# Replacements in an antibody Fv modelled against PRTRC system protein C

Target, PRTRC system protein C (possibly a single domain of it): MPATIYSIIKEFYAEIHGHPVKARIISPIQDENTFTFQVSSYFKKNSDSEANVPASTFTSYANAERHLFGYLEAFQNTIDLGGDVAPGVNF

Starting Fv: VH: QVQLVQSGAEVKKPGASVKVSCKAFGYDIDFYALHWVRQAPGQGLEWVGWIYPEYDLTNYAQKFQGRVTMTRDTSISTAYMELSRLRSDDTAVYYCARSIYTYSGSRYLDYWGQGTMVTVSS VL: DIQMTQSPSSVSASVGDRVTIACRASQSISKYLNWYQQRPGKAPQLLIYAASTLQSGVPSRFSGSGSGTDFTLTINSLQPEDFATYYCQQFVRVTSTFGGGTKLEIK

A model of the two together, with the target as the first chain:
Amino acid sequence: MPATIYSIIKEFYAEIHGHPVKARIISPIQDENTFTFQVSSYFKKNSDSEANVPASTFTSYANAERHLFGYLEAFQNTIDLGGDVAPGVNF
Amino acid sequence: QVQLVQSGAEVKKPGASVKVSCKAFGYDIDFYALHWVRQAPGQGLEWVGWIYPEYDLTNYAQKFQGRVTMTRDTSISTAYMELSRLRSDDTAVYYCARSIYTYSGSRYLDYWGQGTMVTVSS
Amino acid sequence: DIQMTQSPSSVSASVGDRVTIACRASQSISKYLNWYQQRPGKAPQLLIYAASTLQSGVPSRFSGSGSGTDFTLTINSLQPEDFATYYCQQFVRVTSTFGGGTKLEIK
């Protein structure tokens, strides 16, 4: 199977209450209509909860970016409410 | 075009519960926070809380903590607010509204439902 | 909770007048203040967000200013459709509060 090669379309870096969160939007070269966002951390409602893993693949860049920023807002709000951080995608 | 359509007026007795629905058209409700705001007759706007439907994440004003529950059914693009142990001062129009989050961190309510009158009387 | 105090609670004015409405926060909210207009029997509509940014479609006779704790909505050259109630709203963290409202009535 040949390698899947991705373009990294845009990178973001956020500090959410002191937690560094890397984010990016990638797209496979051979599938121009697929855009996936990735985050280096997920959020949890509390230490006993499962991580909130986002739906992260979309058919347009604009939709991928909107949903990434919606996830980061929810992340920030959760940490403000006493939530916790979990490992995300390693990159 | 974005539209929020709410359920019809309700008349309830003290001690009962009410559940108001808010159906979203023209956008994916999973990806925006939705707020509930109420307005008693002749009074100002009062924030009740918000929900992030995708994550079922909620936060309520302290005044409503323990009496309000916000939920959603994303399969029908609908959010709900349930208020229990009703009393006469809960008589109000209840609005749902979509929240926008900008890259600068600003948040505001850009589209509002038509409102649902809830009357609590003996 | 952050308390929002609006003044005046009501004002009478004529078409063509300039009106200024104030909103004060009990603690700094930076620029995270919004203004809404509510006509009788209708849902509120966003006018201004981030203290001074006009929402798309809002006439330029509306302007907002301020930062920190003190904010102002100004309406230049009032039109008949501007007679309504105006609310400020803070939304700086995980909770939100509205001011008590300012009712603008025709003189």

The site centred on a largely helical stretch of the target, from Glu65 to Leu81, where charged and polar residues such as Glu73, Asn77 and Asp80 lay among nonpolar ones. Phe43, on a strand, and a loop around Asn52 extended it. All complexes here were modelled, so every binding outcome is a prediction rather than a measurement.

Binder residues are marked VH or VL, and unmarked residues belong to the target. Numbering is sequential along each chain. Each mutant was built on and compared with the current lead, initially the starting Fv.

## The first and second heavy-chain loops

VH Leu57→Glu, in CDR-H2, was predicted to impair binding severely. The leucine had rested against Lys45 and Ala74, whereas the mutant could not be placed reliably on the target. A glutamate might seem a natural partner for Lys45, but losing nonpolar contact and partly burying a charge probably outweighed any attraction.

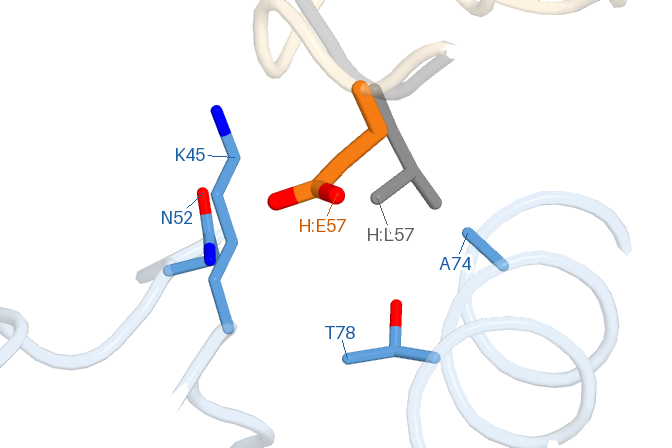
VH Leu57→Glu laid onto the earlier design's pose, with the old side chain in gray, the new one in orange, and target Lys45, Asn52, Ala74 and Thr78 in blue. These views use one predicted model apiece and draw its polar contacts as dashes; the discussion ignores those that don't recur across predictions.

For VH Phe31→Ser, in CDR-H1, the predicted effect was positive, and this mutant became the current lead. The phenylalanine had leaned on His67; serine hydrogen-bonded to it and touched Arg66. VH Asp28 also gained a hydrogen bond to His67, and VH Leu57 now met Phe43. A small polar residue apparently suited this polar patch better than a bulky ring.

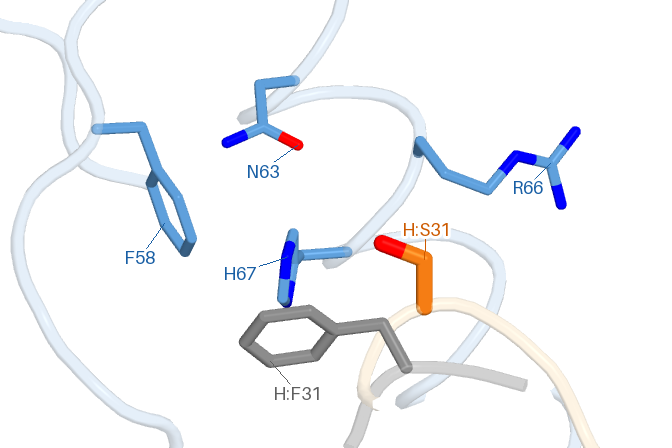
VH Phe31→Ser with target Phe58, Asn63, Arg66 and His67.

## The CDR3 loops along the helix

Combining VH Tyr101→Val in CDR-H3 with VL Val94→Ser in CDR-L3 made the modelled interface deteriorate. VH Val101 still touched Glu73 but could not supply the tyrosine's hydrogen bond to Gln76. VL Ser94 reached only Leu81, where valine had also covered Asn77 and Asp80. Both smaller side chains gave up contacts, so either could have been responsible.

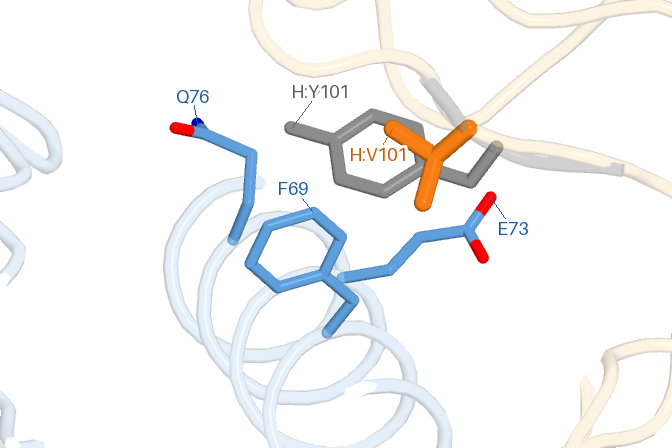
VH Tyr101→Val with target Phe69, Glu73 and Gln76.

VH Ser99→Thr with VL Arg93→Tyr had a strongly negative predicted effect. In the current lead, VH Ser99 only grazed Glu73, while VL Arg93 formed a salt bridge with Asp80. The mutant gave no dependable complex. Losing the charge pair was a plausible cause, although the added threonine methyl could also have disturbed CDR-H3.

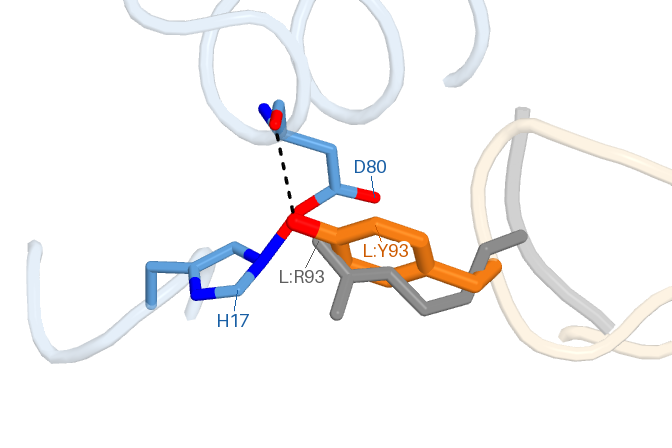
VL Arg93→Tyr with target His17 and Asp80.

## Around Phe43 and Leu81

VH Leu57→Val was predicted to impair binding greatly. Leucine had been in contact with Phe43, and with valine the binding arrangement became uncertain. Hydrophobicity alone was evidently insufficient: the shorter, beta-branched side chain may have lacked the necessary reach.

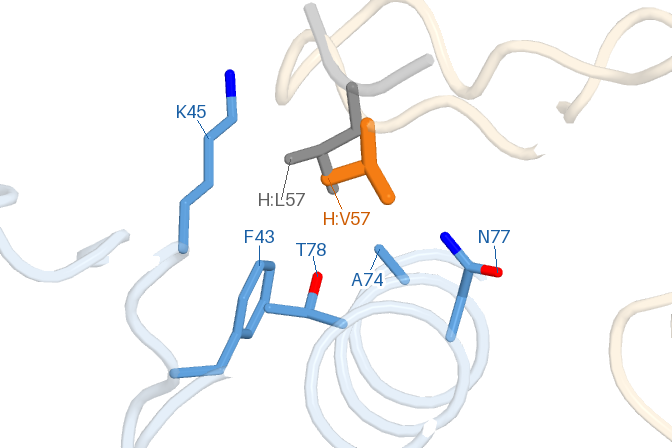
VH Leu57→Val with target Phe43, Lys45, Ala74, Asn77 and Thr78.

With VH Tyr55→His and VH Asn59→Phe, both in CDR-H2, the modelled interface deteriorated sharply. The tyrosine had nestled among Phe43, Asn52, Tyr71 and Ala74, and the asparagine had touched Leu81. No trustworthy placement emerged for the mutant. Histidine may have been too polar for that partly aromatic patch, or phenylalanine too bulky beside Leu81.

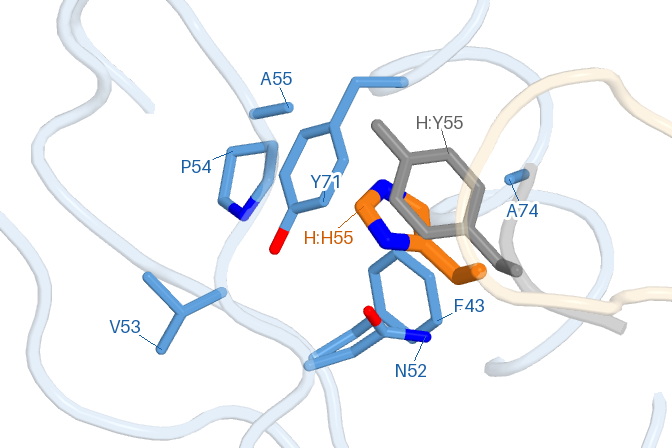
VH Tyr55→His with target residues including Phe43, Asn52, Tyr71 and Ala74.

The predicted effect of VL Val94→Leu was negative. Leucine met Asn77, Asp80 and Leu81 just as valine had, and VH Asp28 gained packing against His67. These contacts did not explain the decline.

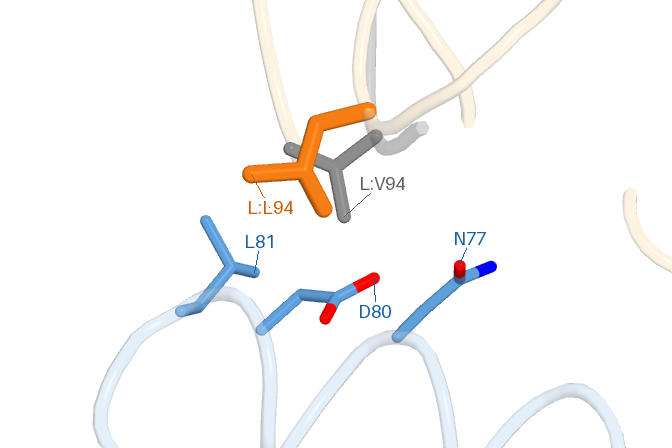
VL Val94→Leu with target Asn77, Asp80 and Leu81.

VH Tyr55→Met produced a large predicted loss of binding. The ring that had lain against Phe43, Asn52, Tyr71 and Ala74 was gone, and the Fv's position was no longer well defined. This single replacement suggested that a flexible nonpolar chain could not stand in for a flat aromatic surface.

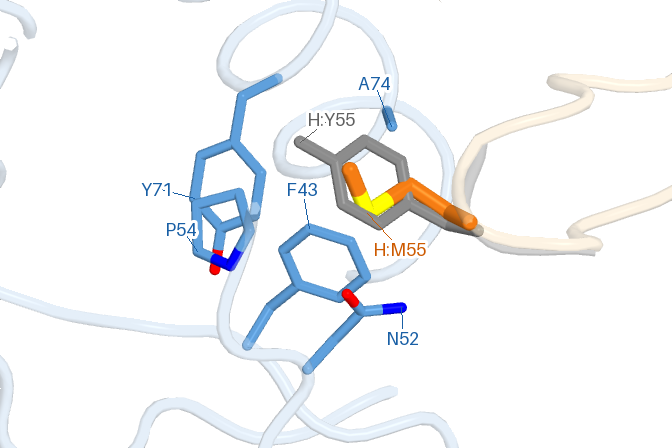
VH Tyr55→Met with target Phe43, Asn52, Pro54, Tyr71 and Ala74.

Pairing VH Tyr55→Thr with VL Arg93→His was predicted to impair binding heavily. It removed both the ring beside Phe43 and Tyr71 and the arginine that paired with Asp80, leaving no credible bound arrangement. Threonine covers little surface, and histidine is shorter than arginine and mostly neutral, so both may have contributed.

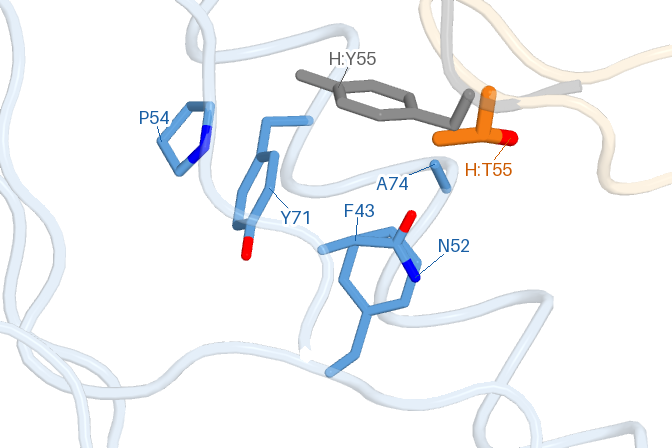
VH Tyr55→Thr laid onto the earlier design's pose, with target Phe43, Asn52, Pro54, Tyr71 and Ala74.

## The helical face from His67 to Leu81

For VH Ser31→Glu with VH Tyr55→His, the predicted effect was strongly negative. The serine had contacted Arg66 and hydrogen-bonded to His67, and the tyrosine had occupied the Phe43 patch. The mutant's geometry was too uncertain to show whether glutamate could pair with Arg66. Both mutants containing VH His55 had fared badly, which cast suspicion on it without isolating it.

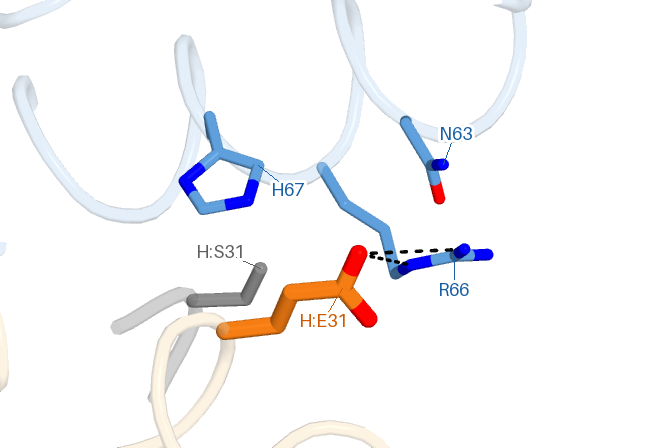
VH Ser31→Glu with target Asn63, Arg66 and His67.

VH Asn59→His together with VH Arg107→Leu, in CDR-H3, made the modelled interface much worse. Histidine preserved the contact with Leu81. Leucine touched Glu73 but lacked arginine's salt bridge to it and hydrogen bond to Asn77. Hydrogen bonds from VH Glu54 to His67 and VH Tyr101 to Gln76 also disappeared, although VH Tyr103 gained contact with Phe12. Depriving Glu73 of its positive partner was the likeliest explanation, but that replacement was not tested alone.

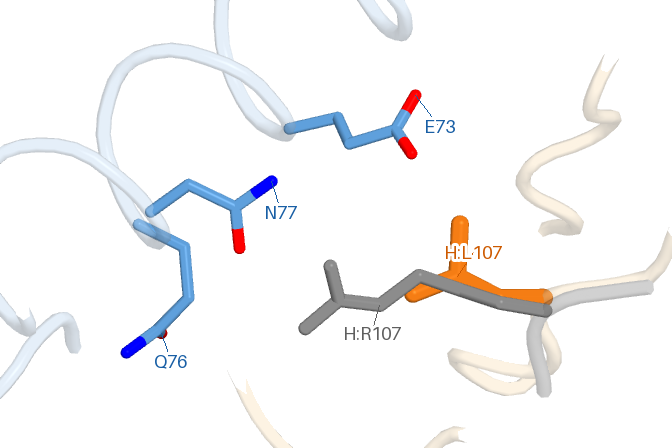
VH Arg107→Leu with target Glu73, Gln76 and Asn77.

The mutant carrying VH Tyr52→Phe, in CDR-H2, and VL Arg93→Leu was predicted to bind less well. Phenylalanine lay against Glu73, Ala74 and Asn77, without the tyrosine's hydrogen bonds to Glu73 and Asn77. Leucine merely brushed Asn77 and Asp80, with no salt bridge. The hydrogen bond from VH Ser31 to His67 also gave way to simple contact. Packing seemingly could not compensate for the lost polar interactions.

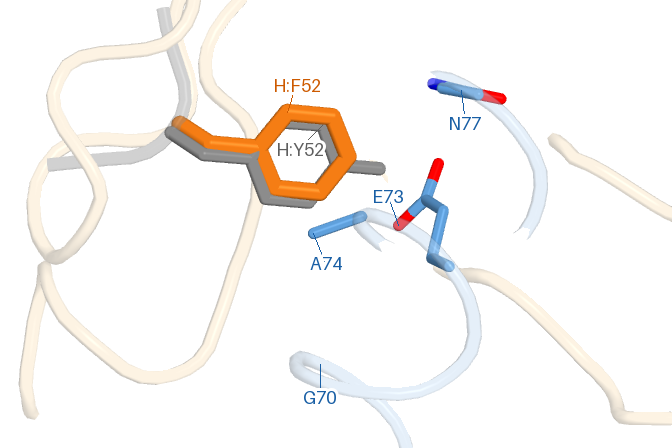
VH Tyr52→Phe with target Gly70, Glu73, Ala74 and Asn77.

VH Leu57→Ile plus VL Val94→Ala had a negative predicted effect. Isoleucine stayed against Phe43, and VH Tyr55 gained contact with Pro54. Alanine retained Asn77 and Leu81 but no longer reached Asp80. That lost contact may have mattered, though the altered branching at VH position 57 could not be excluded.

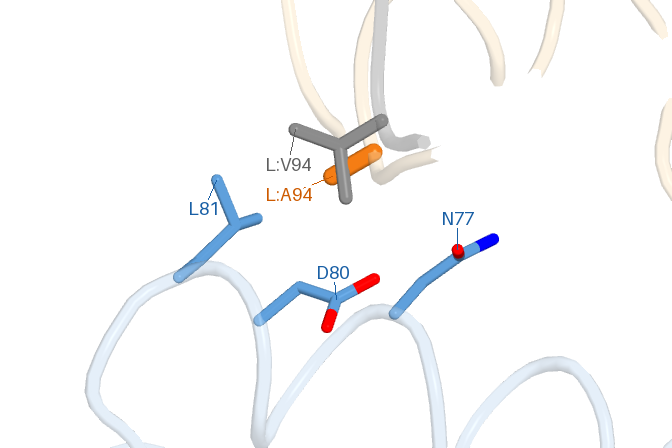
VL Val94→Ala with target Asn77, Asp80 and Leu81.

After VL Val94→Tyr, the modelled interface deteriorated drastically. Valine had fitted against Asn77, Asp80 and Leu81, while the tyrosine mutant found no convincing position. Together with the leucine, serine and alanine mutants, this suggested a space best filled by something close to valine in size and shape.

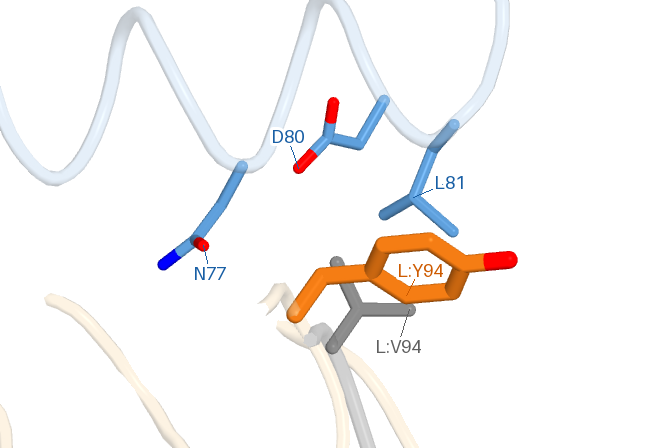
VL Val94→Tyr with target Asn77, Asp80 and Leu81.

## Around Glu73 and the neighbouring loop

VH Tyr52→Thr was predicted to weaken binding severely. Tyrosine had covered Glu73 and Ala74 while hydrogen-bonding to Glu73 and Asn77, and without it the complex could not be modelled with confidence. Threonine also carries a hydroxyl, but probably held it too near the backbone and offered too little surface.

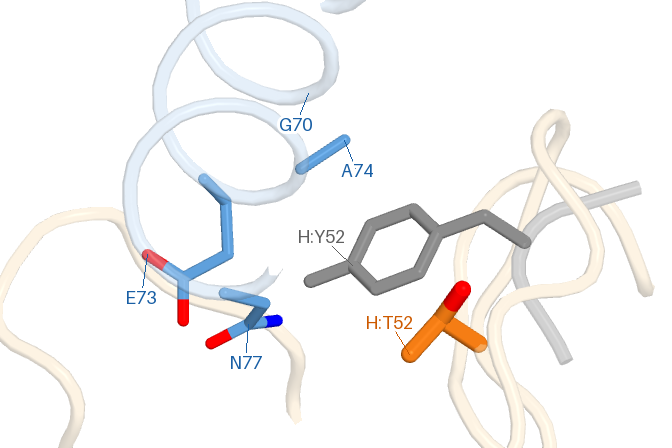
VH Tyr52→Thr with target Gly70, Glu73, Ala74 and Asn77.

VH Tyr55→Phe with VH Tyr101→Phe was predicted to improve binding, and both replacements entered the current lead. VH Phe55 kept Phe43, Asn52 and Tyr71, and exchanged Ala74 for the loop residues Val53 and Pro54. VH Phe101 lost the hydrogen bond to Gln76 but lay against Phe69, Leu72, Glu73 and Gln76.

Nearby, VH Glu54 switched its hydrogen bond from His67 to the backbone of Ala55. VH Asp28 and VH Ser31 settled against His67, the serine leaving Arg66. Keeping the rings while removing their hydroxyls may have allowed better nonpolar packing, but neither replacement could be credited separately.

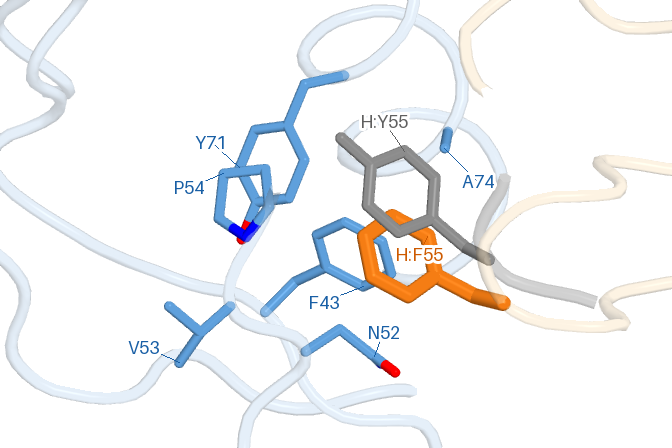
VH Tyr55→Phe with target Phe43, Asn52, Val53, Pro54, Tyr71 and Ala74.

For VH Ala33→Ser, in CDR-H1, the predicted effect was strongly positive, and the mutant became the current lead. Alanine had scarcely reached Glu73, whereas serine hydrogen-bonded to it. VH Glu54 also regained its bond to His67 and touched Pro54, while VH Asp28 lost its packing against His67. The hydroxyl probably helped satisfy the Glu73 carboxylate while adding very little bulk.

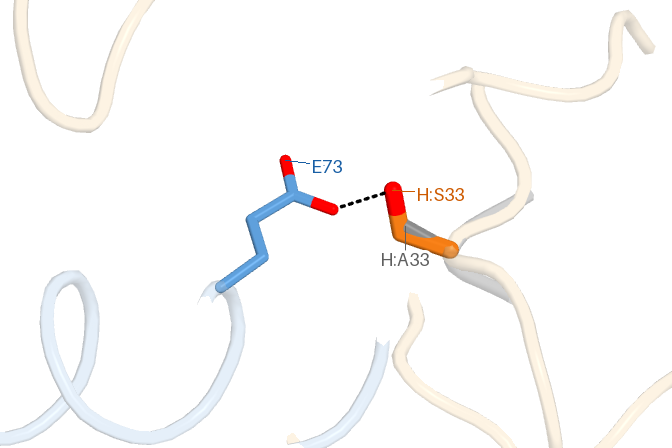
VH Ala33→Ser with target Glu73.

## The whole interface

The best design carried VH Phe31→Ser, VH Ala33→Ser, VH Tyr55→Phe and VH Tyr101→Phe, with VL unchanged. Its interface was modelled with confidence, and it was predicted to bind far better than the starting Fv.

Final Fv: VH: QVQLVQSGAEVKKPGASVKVSCKAFGYDIDSYSLHWVRQAPGQGLEWVGWIYPEFDLTNYAQKFQGRVTMTRDTSISTAYMELSRLRSDDTAVYYCARSIFTYSGSRYLDYWGQGTMVTVSS VL: DIQMTQSPSSVSASVGDRVTIACRASQSISKYLNWYQQRPGKAPQLLIYAASTLQSGVPSRFSGSGSGTDFTLTINSLQPEDFATYYCQQFVRVTSTFGGGTKLEIK

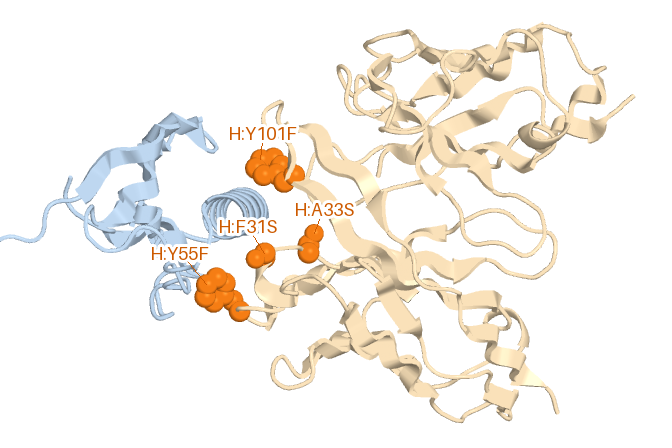
The whole final complex, with the target in pale blue, the binder in pale orange and the side chains that differ from the start as orange spheres.

The predictions favored polar partners along the target's helical face. Glu73 took a salt bridge from VH Arg107, which also bonded to Asn77, and a hydrogen bond from the small VH Ser33. His67 was matched by VH Ser31 and VH Glu54, and Asp80 by VL Arg93. Tyrosine was preferred at VH position 52, where it ended up hydrogen-bonding to the backbone of Gly70 and Tyr71.

Around these, the models favored closely fitting nonpolar groups: phenyl rings at VH positions 55 and 101, leucine at VH 57 and valine at VL 94. VH Asn59 touched Leu81 and was only replaced in combinations. VH Tyr32, VH Trp50 and VH Tyr103 also made contacts but were never varied, so the preferences at all these latter positions remained open.

The predictions argued against a bulky ring at VH 31, a negative charge or shorter chain at VH 57, loss of the six-membered ring at VH 52 or VH 55, and larger residues at VL 94. On the evidence of paired replacements only, they also disfavored giving up either arginine that faced Glu73 or Asp80.